# A Nanobody Against the TATA-Box Binding Protein, Mutation by Mutation

At the centre of this site lies an arginine, a long, positively charged side chain on an otherwise largely greasy strand surface. It belongs to the TATA-box binding protein, which helps position the transcription machinery at gene promoters. The binder is a nanobody, a single antibody domain that reaches its target mainly through three loops, CDR1, CDR2 and CDR3.

Structures and outcomes alike are computed: every change in binding reported here is a prediction, not a measurement.

Target sequence: MRIREPKTTALIFVSGKMVVTGAKSEEQSKLAARKYARIIQKLGFPARFNEFKIQNIVGSCDVKFPIRLEGLACAHGHFSSYEPELFPGLIYRMVKPKIVLLIFVSGKIVLTGAKVREEIYQAFENIYPVLTDFRKT

Starting nanobody sequence: QVQLAETGGGLVQPGGARTLSCAASESLFRFPFMGWYRQAPGKPRELVAEIAHNGGSRYGDSLKGRFTISRDNAANTVNLQMNNLAPEDTALYYCNALRVIRLSPFEYWGQGTQVTVSS

The predicted pose of the binder on its target:
């Protein structure tokens, strides 16, 4: 299920839970969840907005240099999944903080899976030295 | 809907070995990471092992090199070989898979399989 403003997607589970993804802020995520609940109510189901909980905070940045993803994946293989035929970025599973990073050749970085904003900043501080070690010259 | 099914649990004598298997309802290529976690009664769930799509693996600190994770893409399974089992390894063992959809991580869990180590 999708809406255009804010542009989001709802994943609906058998339990009756709904997860909203793609929002750019907490306020937009809550607004989207209310809109999805209203749509379900208009379909005749006894839906209500009972509980809103942040499941995922996403940060993005650009380190302004290209990155040798093959080298990074080789050196950090136990944290890395890099299959460019399936996904153009390297997926890095950071343990502390528990954050998933999407690392692109361009130097663009997506940090996802945070529950609080401080985890995004800490994850970036932790990954930055790794990125510089694999700078593409 | 992603489904993970664990098999291979049961009663094991101390010093014994056992292989757990996790069958996924979708291709393993959809999961950048898969792994095993365990939870003993009254304790938090802890990492046992995790394997990346490229075969890279990591293990929980408490395992002392007794466990090995592997993936079998043809069988669509992730396996945990456990050796030299001790009563401290008694727990409910869960299969776990990570997927990224639209820049959001989603974790999937099996129902768990019980491993009990007793004399």
């Amino acid at each position: 299920m999708r809406i255009r403003e804010p542009k989001t997607t709802a994943l609906i589970f058998v339990s009756g839970k709904m997860v909203v993804t793609g929002a750019k802020s907490e306020e937009q995520s809550k607004l989207a969840a209310r809109k999805y609940a209203r749509i379900i109510q208009k379909l005749g189901f006894p839906a209500r907005f009972n509980e809103f909980k942040i499941q995922n905070i996403v940060g993005s940045c650009d380190v302004k240099f290209p990155i040798r993803l093959e080298g990074l994946a080789c050196a950090h293989g136990h944290f890395s999944s890099y299959e460019p035929e399936l996904f153009p970025g390297l997926i890095y599973r950071m343990v502390k903080p528990k954050i998933v990073l999407l690392i692109f050749v361009s130097g663009k970085i997506v940090l996802t899976g945070a529950k609080v904003r401080e985890e995004i900043y800490q994850a970036f501080e932790n990954i930055y030295p790794v990125l510089t070690d694999f700078r593409k010259t | 809907q992603v489904q993970l099914a664990e098999t291979g649990g049961g009663l094991v004598q101390p010093g014994g070995a056992r292989t757990l298997s996790c069958a996924a309802s979708e291709s393993l290529f959809r999961f950048p990471f898969m792994g095993w976690y365990r939870q003993a009664p009254g304790k938090p769930r802890e990492l046992v092992a995790e394997i990346a799509h490229n075969g890279g693996s990591r293990y929980g600190d408490s395992l002392k090199g007794r466990f090995t994770i592997s993936r079998d893409n043809a069988a669509n399974t992730v396996n945990l070989q456990m050796n030299n089992l001790a009563p401290e390894d008694t727990a409910l063992y869960y299969c776990n898979a990570l997927r990224v959809i639209r820049l959001s991580p989603f974790e999937y869990w099996g129902q768990g399989t019980q491993v009990t180590v007793s004399s």

Residues are numbered sequentially along each chain, not by an antibody scheme. The central arginine is the target's Arg93. In the starting model, the binder's Glu50 and Glu107 formed salt bridges with it, and the binder's Phe33 packed against it and the neighbouring Phe79, Ser80 and Ser81. CDR3 covered a second, more hydrophobic patch that included the target's Ile91, Val100 and Leu102. Each design below is compared with the running best, which at first is the starting nanobody.

## 1. Asn96 to Ile

Asn96 to Ile, compared with the running best, was predicted to reduce affinity for the target. Asn96 sits in CDR3, where it only grazed the target's Arg93. The model could not place Ile96 dependably. One plausible reason is that a greasy side chain offers little to a charged arginine, whereas asparagine is at least polar. The starting nanobody remained the running best.

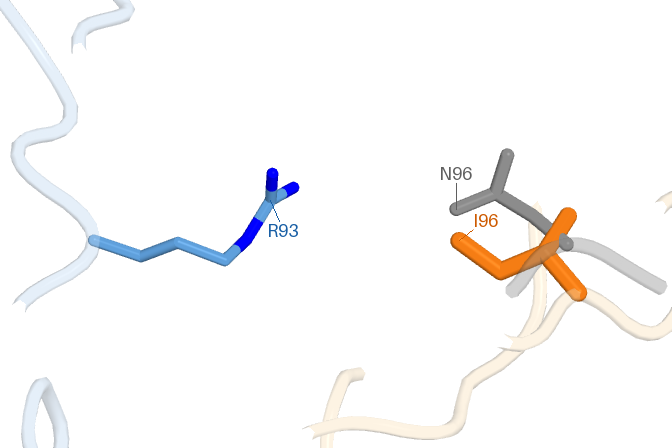
Asn96 to Ile beside the target's Arg93, with the old side chain in gray, the new one in orange and the target in blue. The close-ups each come from a single predicted structure, whose polar contacts are dashed; the text counts only contacts that most of the models share.

## 2. Arg102 to Tyr

The predicted outcome of Arg102 to Tyr was a loss of binding to the target. This CDR3 residue packed against the target's Thr9 and lay near Arg2, a pairing of like charges that should repel. Tyr102 removed that clash and still packed against Thr9, yet the design ranked lower. The listed contacts do not explain why. The mutation was not kept.

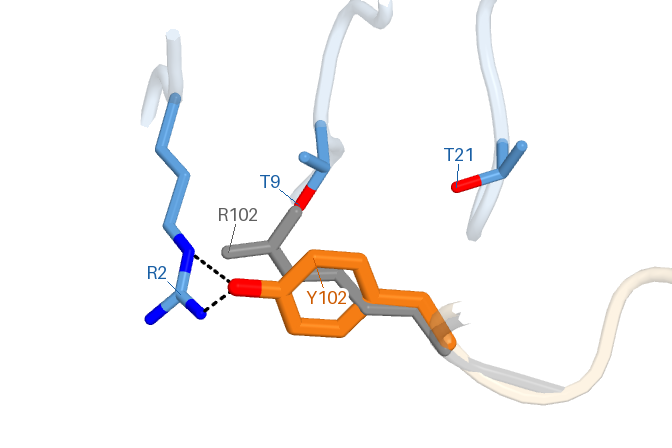
Arg102 to Tyr near the target's Arg2, Thr9 and Thr21.

## 3. Phe33 to Glu

Mutant: Phe33 to Glu; predicted classification: strongly affinity-reducing. Phe33, in CDR1, packed across the target's Phe79, Ser80, Ser81 and Arg93. No reliable position emerged for Glu33. A negative charge might seem welcome near Arg93, but glutamate has no aromatic ring to lay against Phe79, and that lost packing probably cost more. Phe33 stayed.

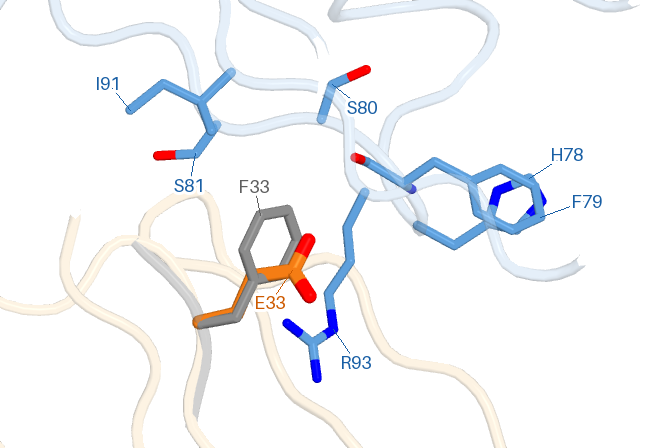
Phe33 to Glu, laid onto the earlier design's pose, among the target's Phe79, Ser80, Ser81 and Arg93.

## 4. Leu103 to Met

Leu103 to Met, compared with the running best, was predicted to preserve affinity for the target. In CDR3, Leu103 packed on the target's Leu102 while its backbone hydrogen-bonded to Thr112. Met103 kept both contacts and added packing on Val110. Leucine and methionine are both hydrophobic and similar in size, which probably explains the near tie. With no clear gain, leucine was retained.

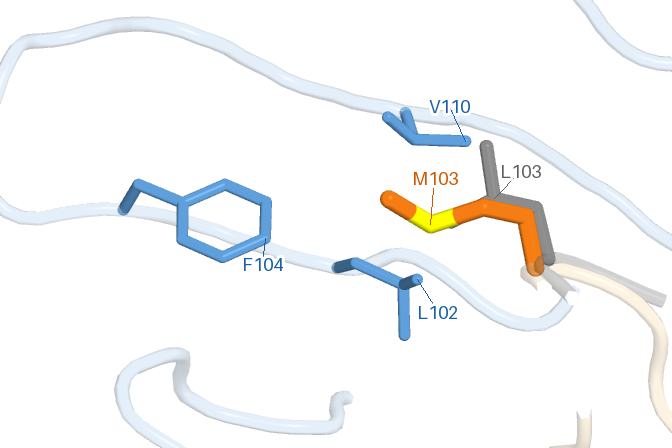
Leu103 to Met against the target's Leu102, Phe104 and Val110.

## 5. Phe33 to Ser

The predicted outcome of Phe33 to Ser was a large loss of binding to the target. The mutation returned to the CDR1 position that covers the target's Phe79, Ser80, Ser81 and Arg93. Ser33, like the glutamate before it, had no trustworthy placement. Serine is uncharged, so charge alone cannot account for the failures here; more likely, this small polar side chain leaves the space once filled by the ring empty. Phe33 stayed again.

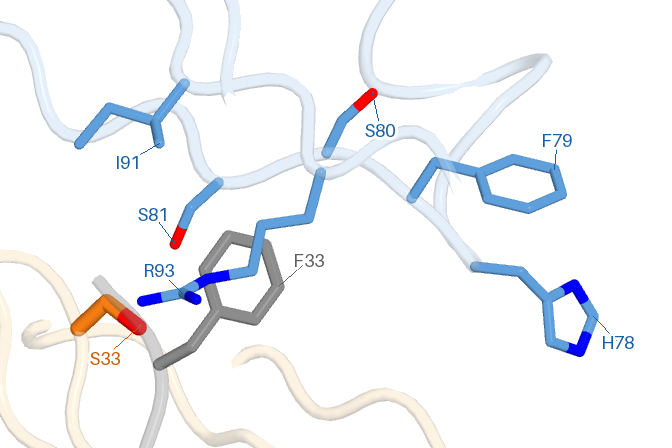
Phe33 to Ser near the target's Phe79, Ser80, Ser81 and Arg93.

## 6. Phe33 to Arg with Glu107 to Asp

Mutant: Phe33 to Arg plus Glu107 to Asp; predicted classification: strongly affinity-reducing. Phe33 supplied the aromatic packing already described, and Glu107, in CDR3, formed salt bridges with the target's Arg93 and Lys98. Neither replacement could be positioned with confidence. Arg33 would bring a positive charge towards the positively charged Arg93, a likely source of repulsion. Aspartate keeps the negative charge of glutamate but is shorter. Because the two mutations came together, their shares of the loss cannot be separated. Neither was kept.

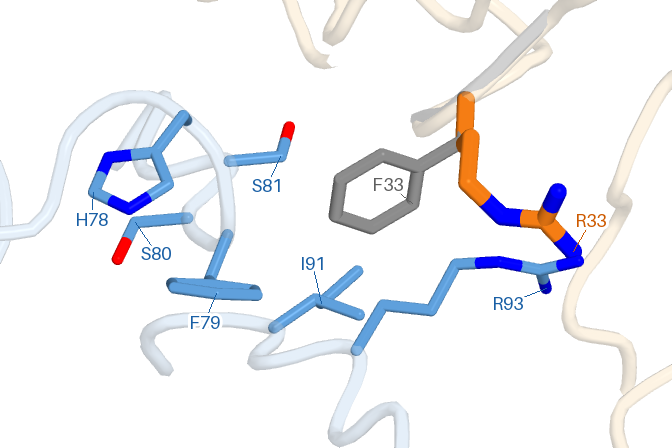
Phe33 to Arg, laid onto the earlier design's pose, near the target's Phe79, Ser80, Ser81 and Arg93.

## 7. His53 to Ser

His53 to Ser, compared with the running best, was predicted to enhance affinity for the target. His53, in CDR2, hydrogen-bonded to the target's Glu83 and packed against it. Ser53 gave up the packing but formed hydrogen bonds to both Glu83 and Ser81. A small polar side chain probably suits this polar corner better than a bulky ring. Ser53 was carried forward, making this design the new running best.

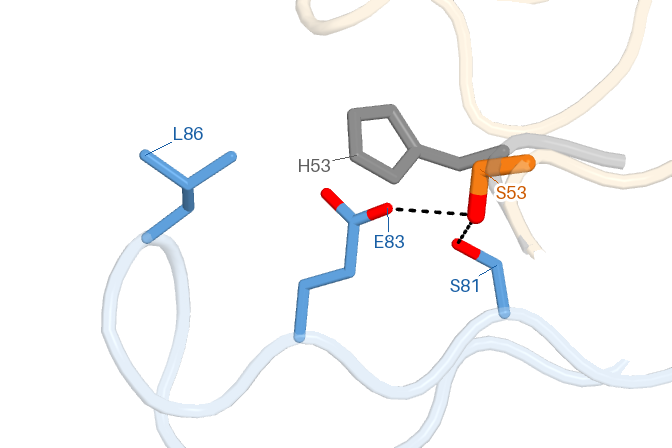
His53 to Ser beside the target's Ser81, Glu83 and Leu86.

## 8. Val100 to Ala with Pro105 to Glu

The predicted outcome of Val100 to Ala together with Pro105 to Glu was a large loss of binding to the target. Both residues belong to CDR3. The binder's Val100 packed on the target's Ile91 and Leu102, while Pro105 packed on the target's own Val100, Thr112 and Gly113. The model settled on no clear position for either newcomer. Alanine offers less hydrophobic surface than valine, and glutamate places a charge where proline had made nonpolar contact. Either could have done the damage, and this design cannot say which. Both original residues stayed.

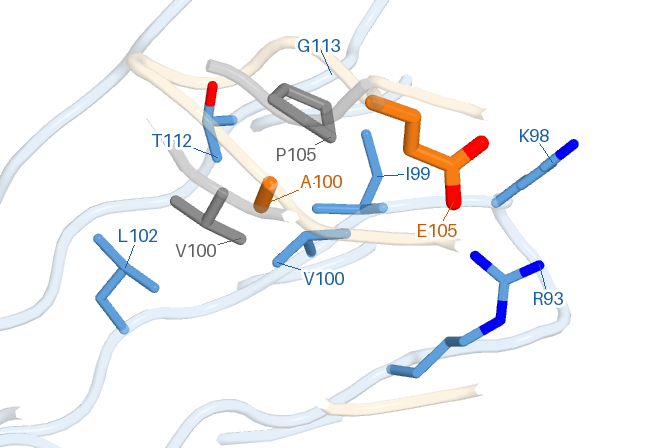
Val100 to Ala and Pro105 to Glu, laid onto the earlier design's pose, near the target's Val100, Leu102, Thr112 and Gly113.

## 9. Val100 to Phe

Mutant: Val100 to Phe; predicted classification: strongly affinity-reducing. This time the binder's Val100 changed alone, so the result belongs to this position. Valine had packed on the target's Ile91 and Leu102; Phe100 found no convincing place there. Phenylalanine is just as greasy but much larger, so the likely problem is bulk rather than polarity. Val100 stayed.

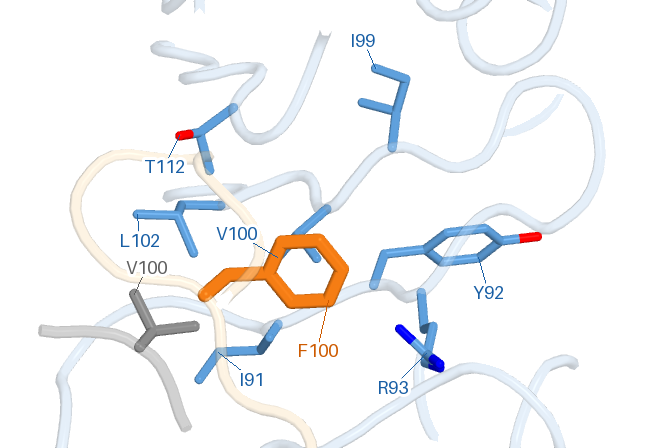
Val100 to Phe, laid onto the earlier design's pose, near the target's Ile91, Arg93 and Leu102.

## 10. Phe33 to Tyr

Phe33 to Tyr, compared with the running best, was predicted to reduce affinity for the target greatly. Tyrosine is phenylalanine with one added hydroxyl group, yet the binder's modelled pose shifted. Tyr33 packed on the target's Ser81, Glu83 and Ile91 and hydrogen-bonded to the backbone of Glu83, but no longer packed on Phe79 or Arg93. Around it, Glu50 stopped packing on Arg93 and hydrogen-bonded to Ser81, Ser53 lost its own bond to Ser81, and Pro32 moved from Ile91 to Leu86. The new contacts apparently did not repay the old ones. An aromatic ring alone was therefore not enough, and Phe33 stayed.

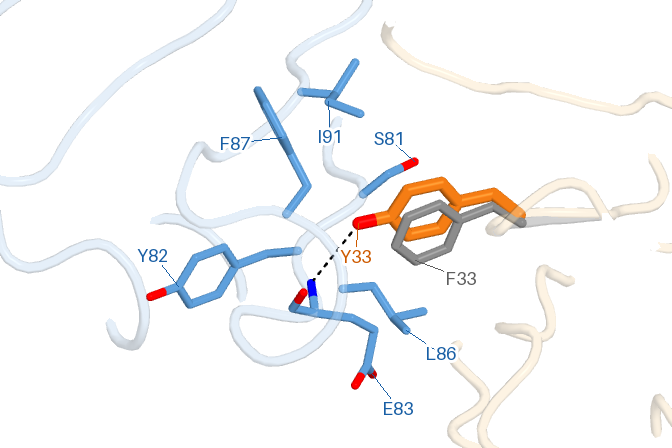
Phe33 to Tyr, with the old binder laid onto the new pose, near the target's Ser81, Glu83, Leu86 and Ile91.

## 11. Ser53 to Lys

The predicted outcome of Ser53 to Lys was a large loss of binding to the target. Ser53 hydrogen-bonded to the target's Ser81 and Glu83. Lys53 formed a salt bridge with Glu83 and packed on it, but lost the bond to Ser81. Elsewhere, the binder's Arg58 and Leu98 even gained contacts. On paper, opposite charges should attract, so the contacts do not explain so large a drop. Ser53 was retained.

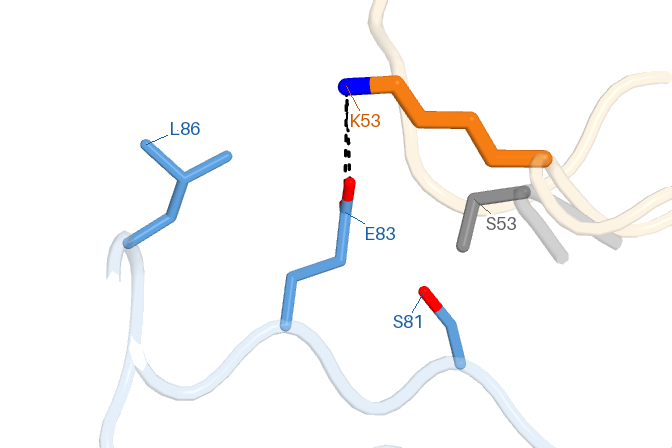
Ser53 to Lys near the target's Ser81, Glu83 and Leu86.

## 12. Arg58 to His

Mutant: Arg58 to His; predicted classification: affinity-enhancing. Arg58, in CDR2, packed on the target's Phe79 but held its positive charge close to that of Arg93. His58 kept the Phe79 contact, added packing on Val95 and hydrogen-bonded to the backbone of His78. Histidine is often uncharged near neutral pH, so relief from the like-charge clash probably helped. His58 joined Ser53 in the new running best.

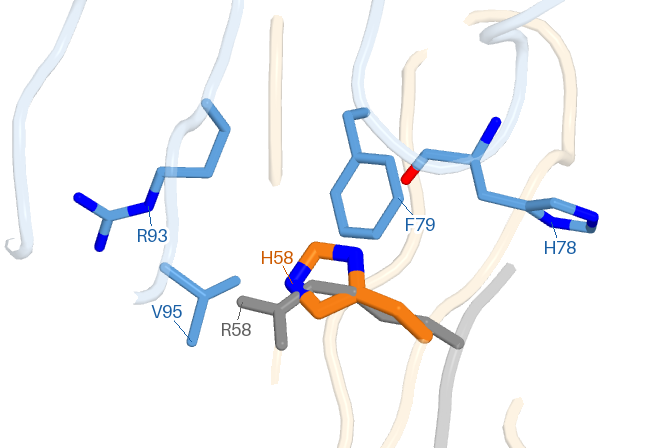
Arg58 to His among the target's His78, Phe79, Arg93 and Val95.

## 13. Pro32 to Asn

Pro32 to Asn, compared with the running best, was predicted to reduce affinity for the target. Pro32, in CDR1, packed on the target's Ile91. Asn32 preserved that contact and added a hydrogen bond to Ser81, so a tally of contacts would have suggested a gain. The listed interactions do not explain the loss. Pro32 stayed.

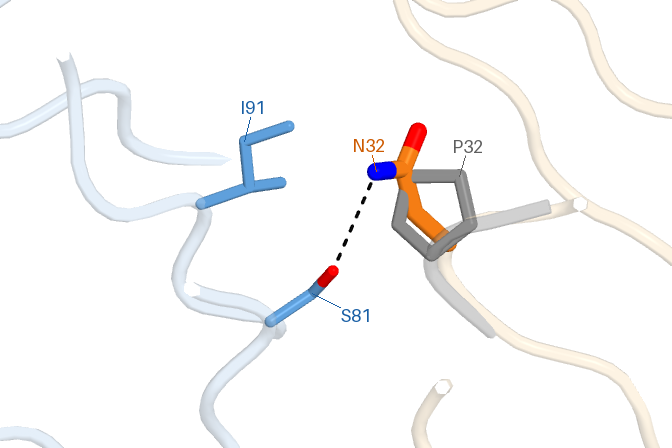
Pro32 to Asn beside the target's Ser81 and Ile91.

## 14. Pro32 to Leu

The predicted outcome of Pro32 to Leu was a large loss of binding to the target. Leucine is hydrophobic, as Ile91 might seem to invite, but the model gave it no secure position. Greasiness alone evidently did not satisfy this site. Leucine and asparagine both lack proline's compact, rigid ring, which may be what matters here. Pro32 stayed once more.

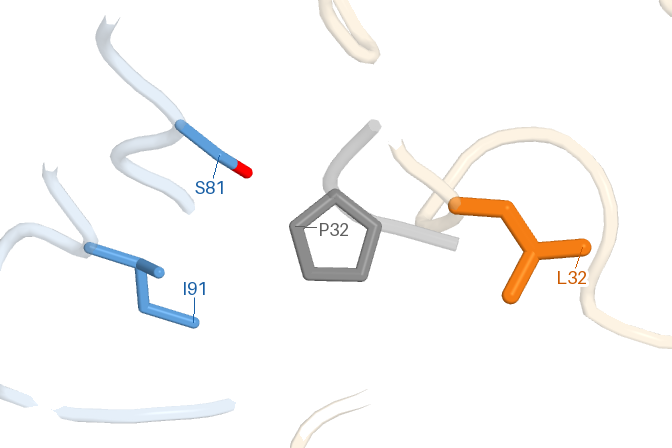
Pro32 to Leu beside the target's Ser81 and Ile91.

## 15. Gly56 to Leu with Pro105 to Val

Mutant: Gly56 to Leu plus Pro105 to Val; predicted classification: affinity-enhancing. Gly56, in CDR2, has no side chain and made only marginal contact with the target's Gly77 and His78; Leu56 packed on both. In CDR3, Val105 kept Pro105's packing on the target's Val100 and Thr112 but lost Gly113. Nearby, the binder's Val100 gained Phe87, and Leu103 exchanged Leu102 for Phe104, while His58 lost Val95. Added hydrophobic surface at position 56 is a reasonable explanation, but the two mutations were never separated, so neither can claim the gain. Both were carried forward with Ser53 and His58.

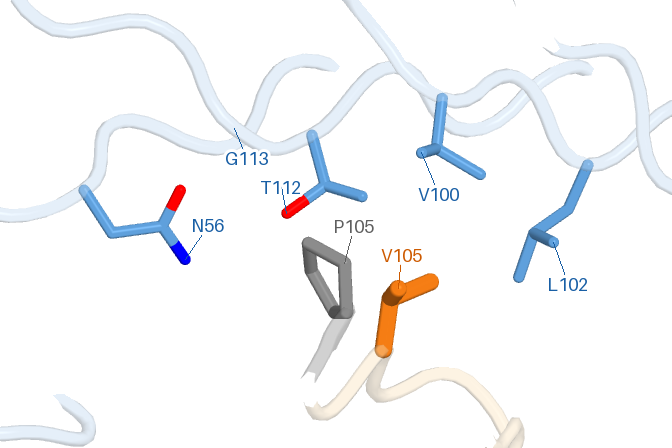
Pro105 to Val near the target's Val100, Leu102, Thr112 and Gly113.

## 16. His58 to Tyr with Leu103 to Phe

His58 to Tyr with Leu103 to Phe, compared with the running best, was predicted to reduce affinity for the target. Tyr58 still packed on the target's Phe79 and regained Val95, but lost the hydrogen bond to the backbone of His78. Phe103 packed on Phe104, as Leu103 had. Elsewhere, the binder's Tyr37 gained a hydrogen bond to Arg93. The lost bond at position 58 may have contributed, though the pairing leaves the cause open. Neither mutation was kept.

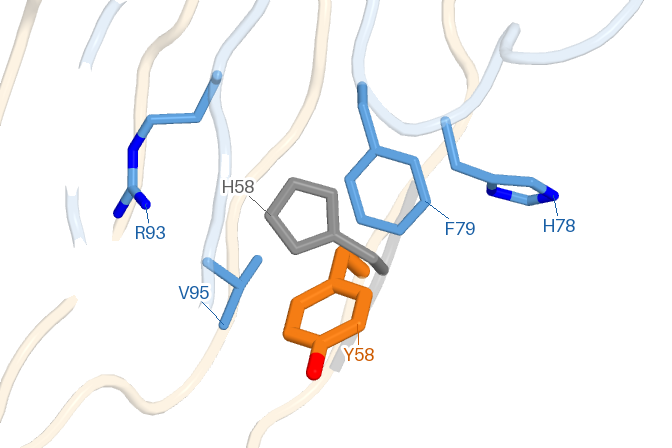
His58 to Tyr near the target's His78, Phe79, Arg93 and Val95.

## The final design

The best design overall was the one from section 15, carrying His53 to Ser, Gly56 to Leu, Arg58 to His and Pro105 to Val. It was predicted to bind far better than the starting nanobody, and its interface was modelled with confidence.

Final nanobody sequence: QVQLAETGGGLVQPGGARTLSCAASESLFRFPFMGWYRQAPGKPRELVAEIASNGLSHYGDSLKGRFTISRDNAANTVNLQMNNLAPEDTALYYCNALRVIRLSVFEYWGQGTQVTVSS

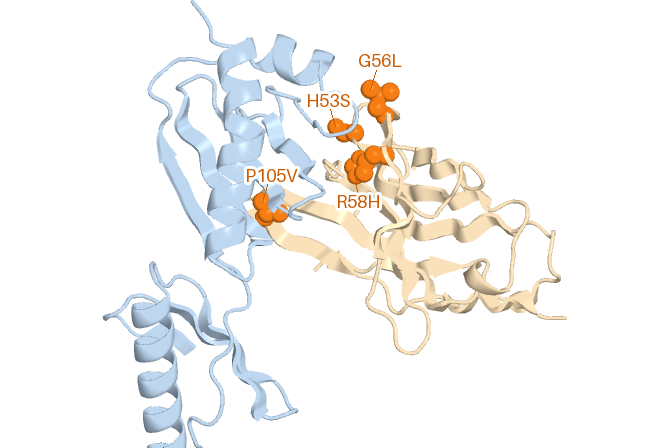
The whole final complex, with the target in pale blue, the nanobody in pale orange and the side chains changed from the start shown as orange spheres.

## What this target wants from a binder

The predictions favor a phenylalanine at binder position 33, packed over the target's Phe79 and Arg93. Glutamate, serine and tyrosine each ranked far lower there, as did arginine when paired with a second change. Around Arg93, the final model keeps negative charge at Glu50 and Glu107, although neither position was tested alone.

CDR2 is favored to be small and polar at position 53, where serine reaches Ser81 and Glu83 and outranked both histidine and lysine. At position 58, histidine outranked arginine, whose charge lay close to Arg93; tyrosine was tried only alongside another mutation. Leucine at position 56 looks promising against Gly77 and His78, but it shares its credit with Val105.

The hydrophobic patch favors a close fit. Valine at position 100 suits Ile91, Leu102 and Phe87, while phenylalanine is probably too large; alanine was tested only with Pro105 to Glu. Leucine or methionine serves about equally at position 103, and proline is preferred at 32.

The predictions advise against disturbing Phe33, crowding Val100 or adding positive charge near Arg93. They also caution against counting contacts: Asn32 and Lys53 both gained plausible interactions, yet both designs were predicted to bind less well.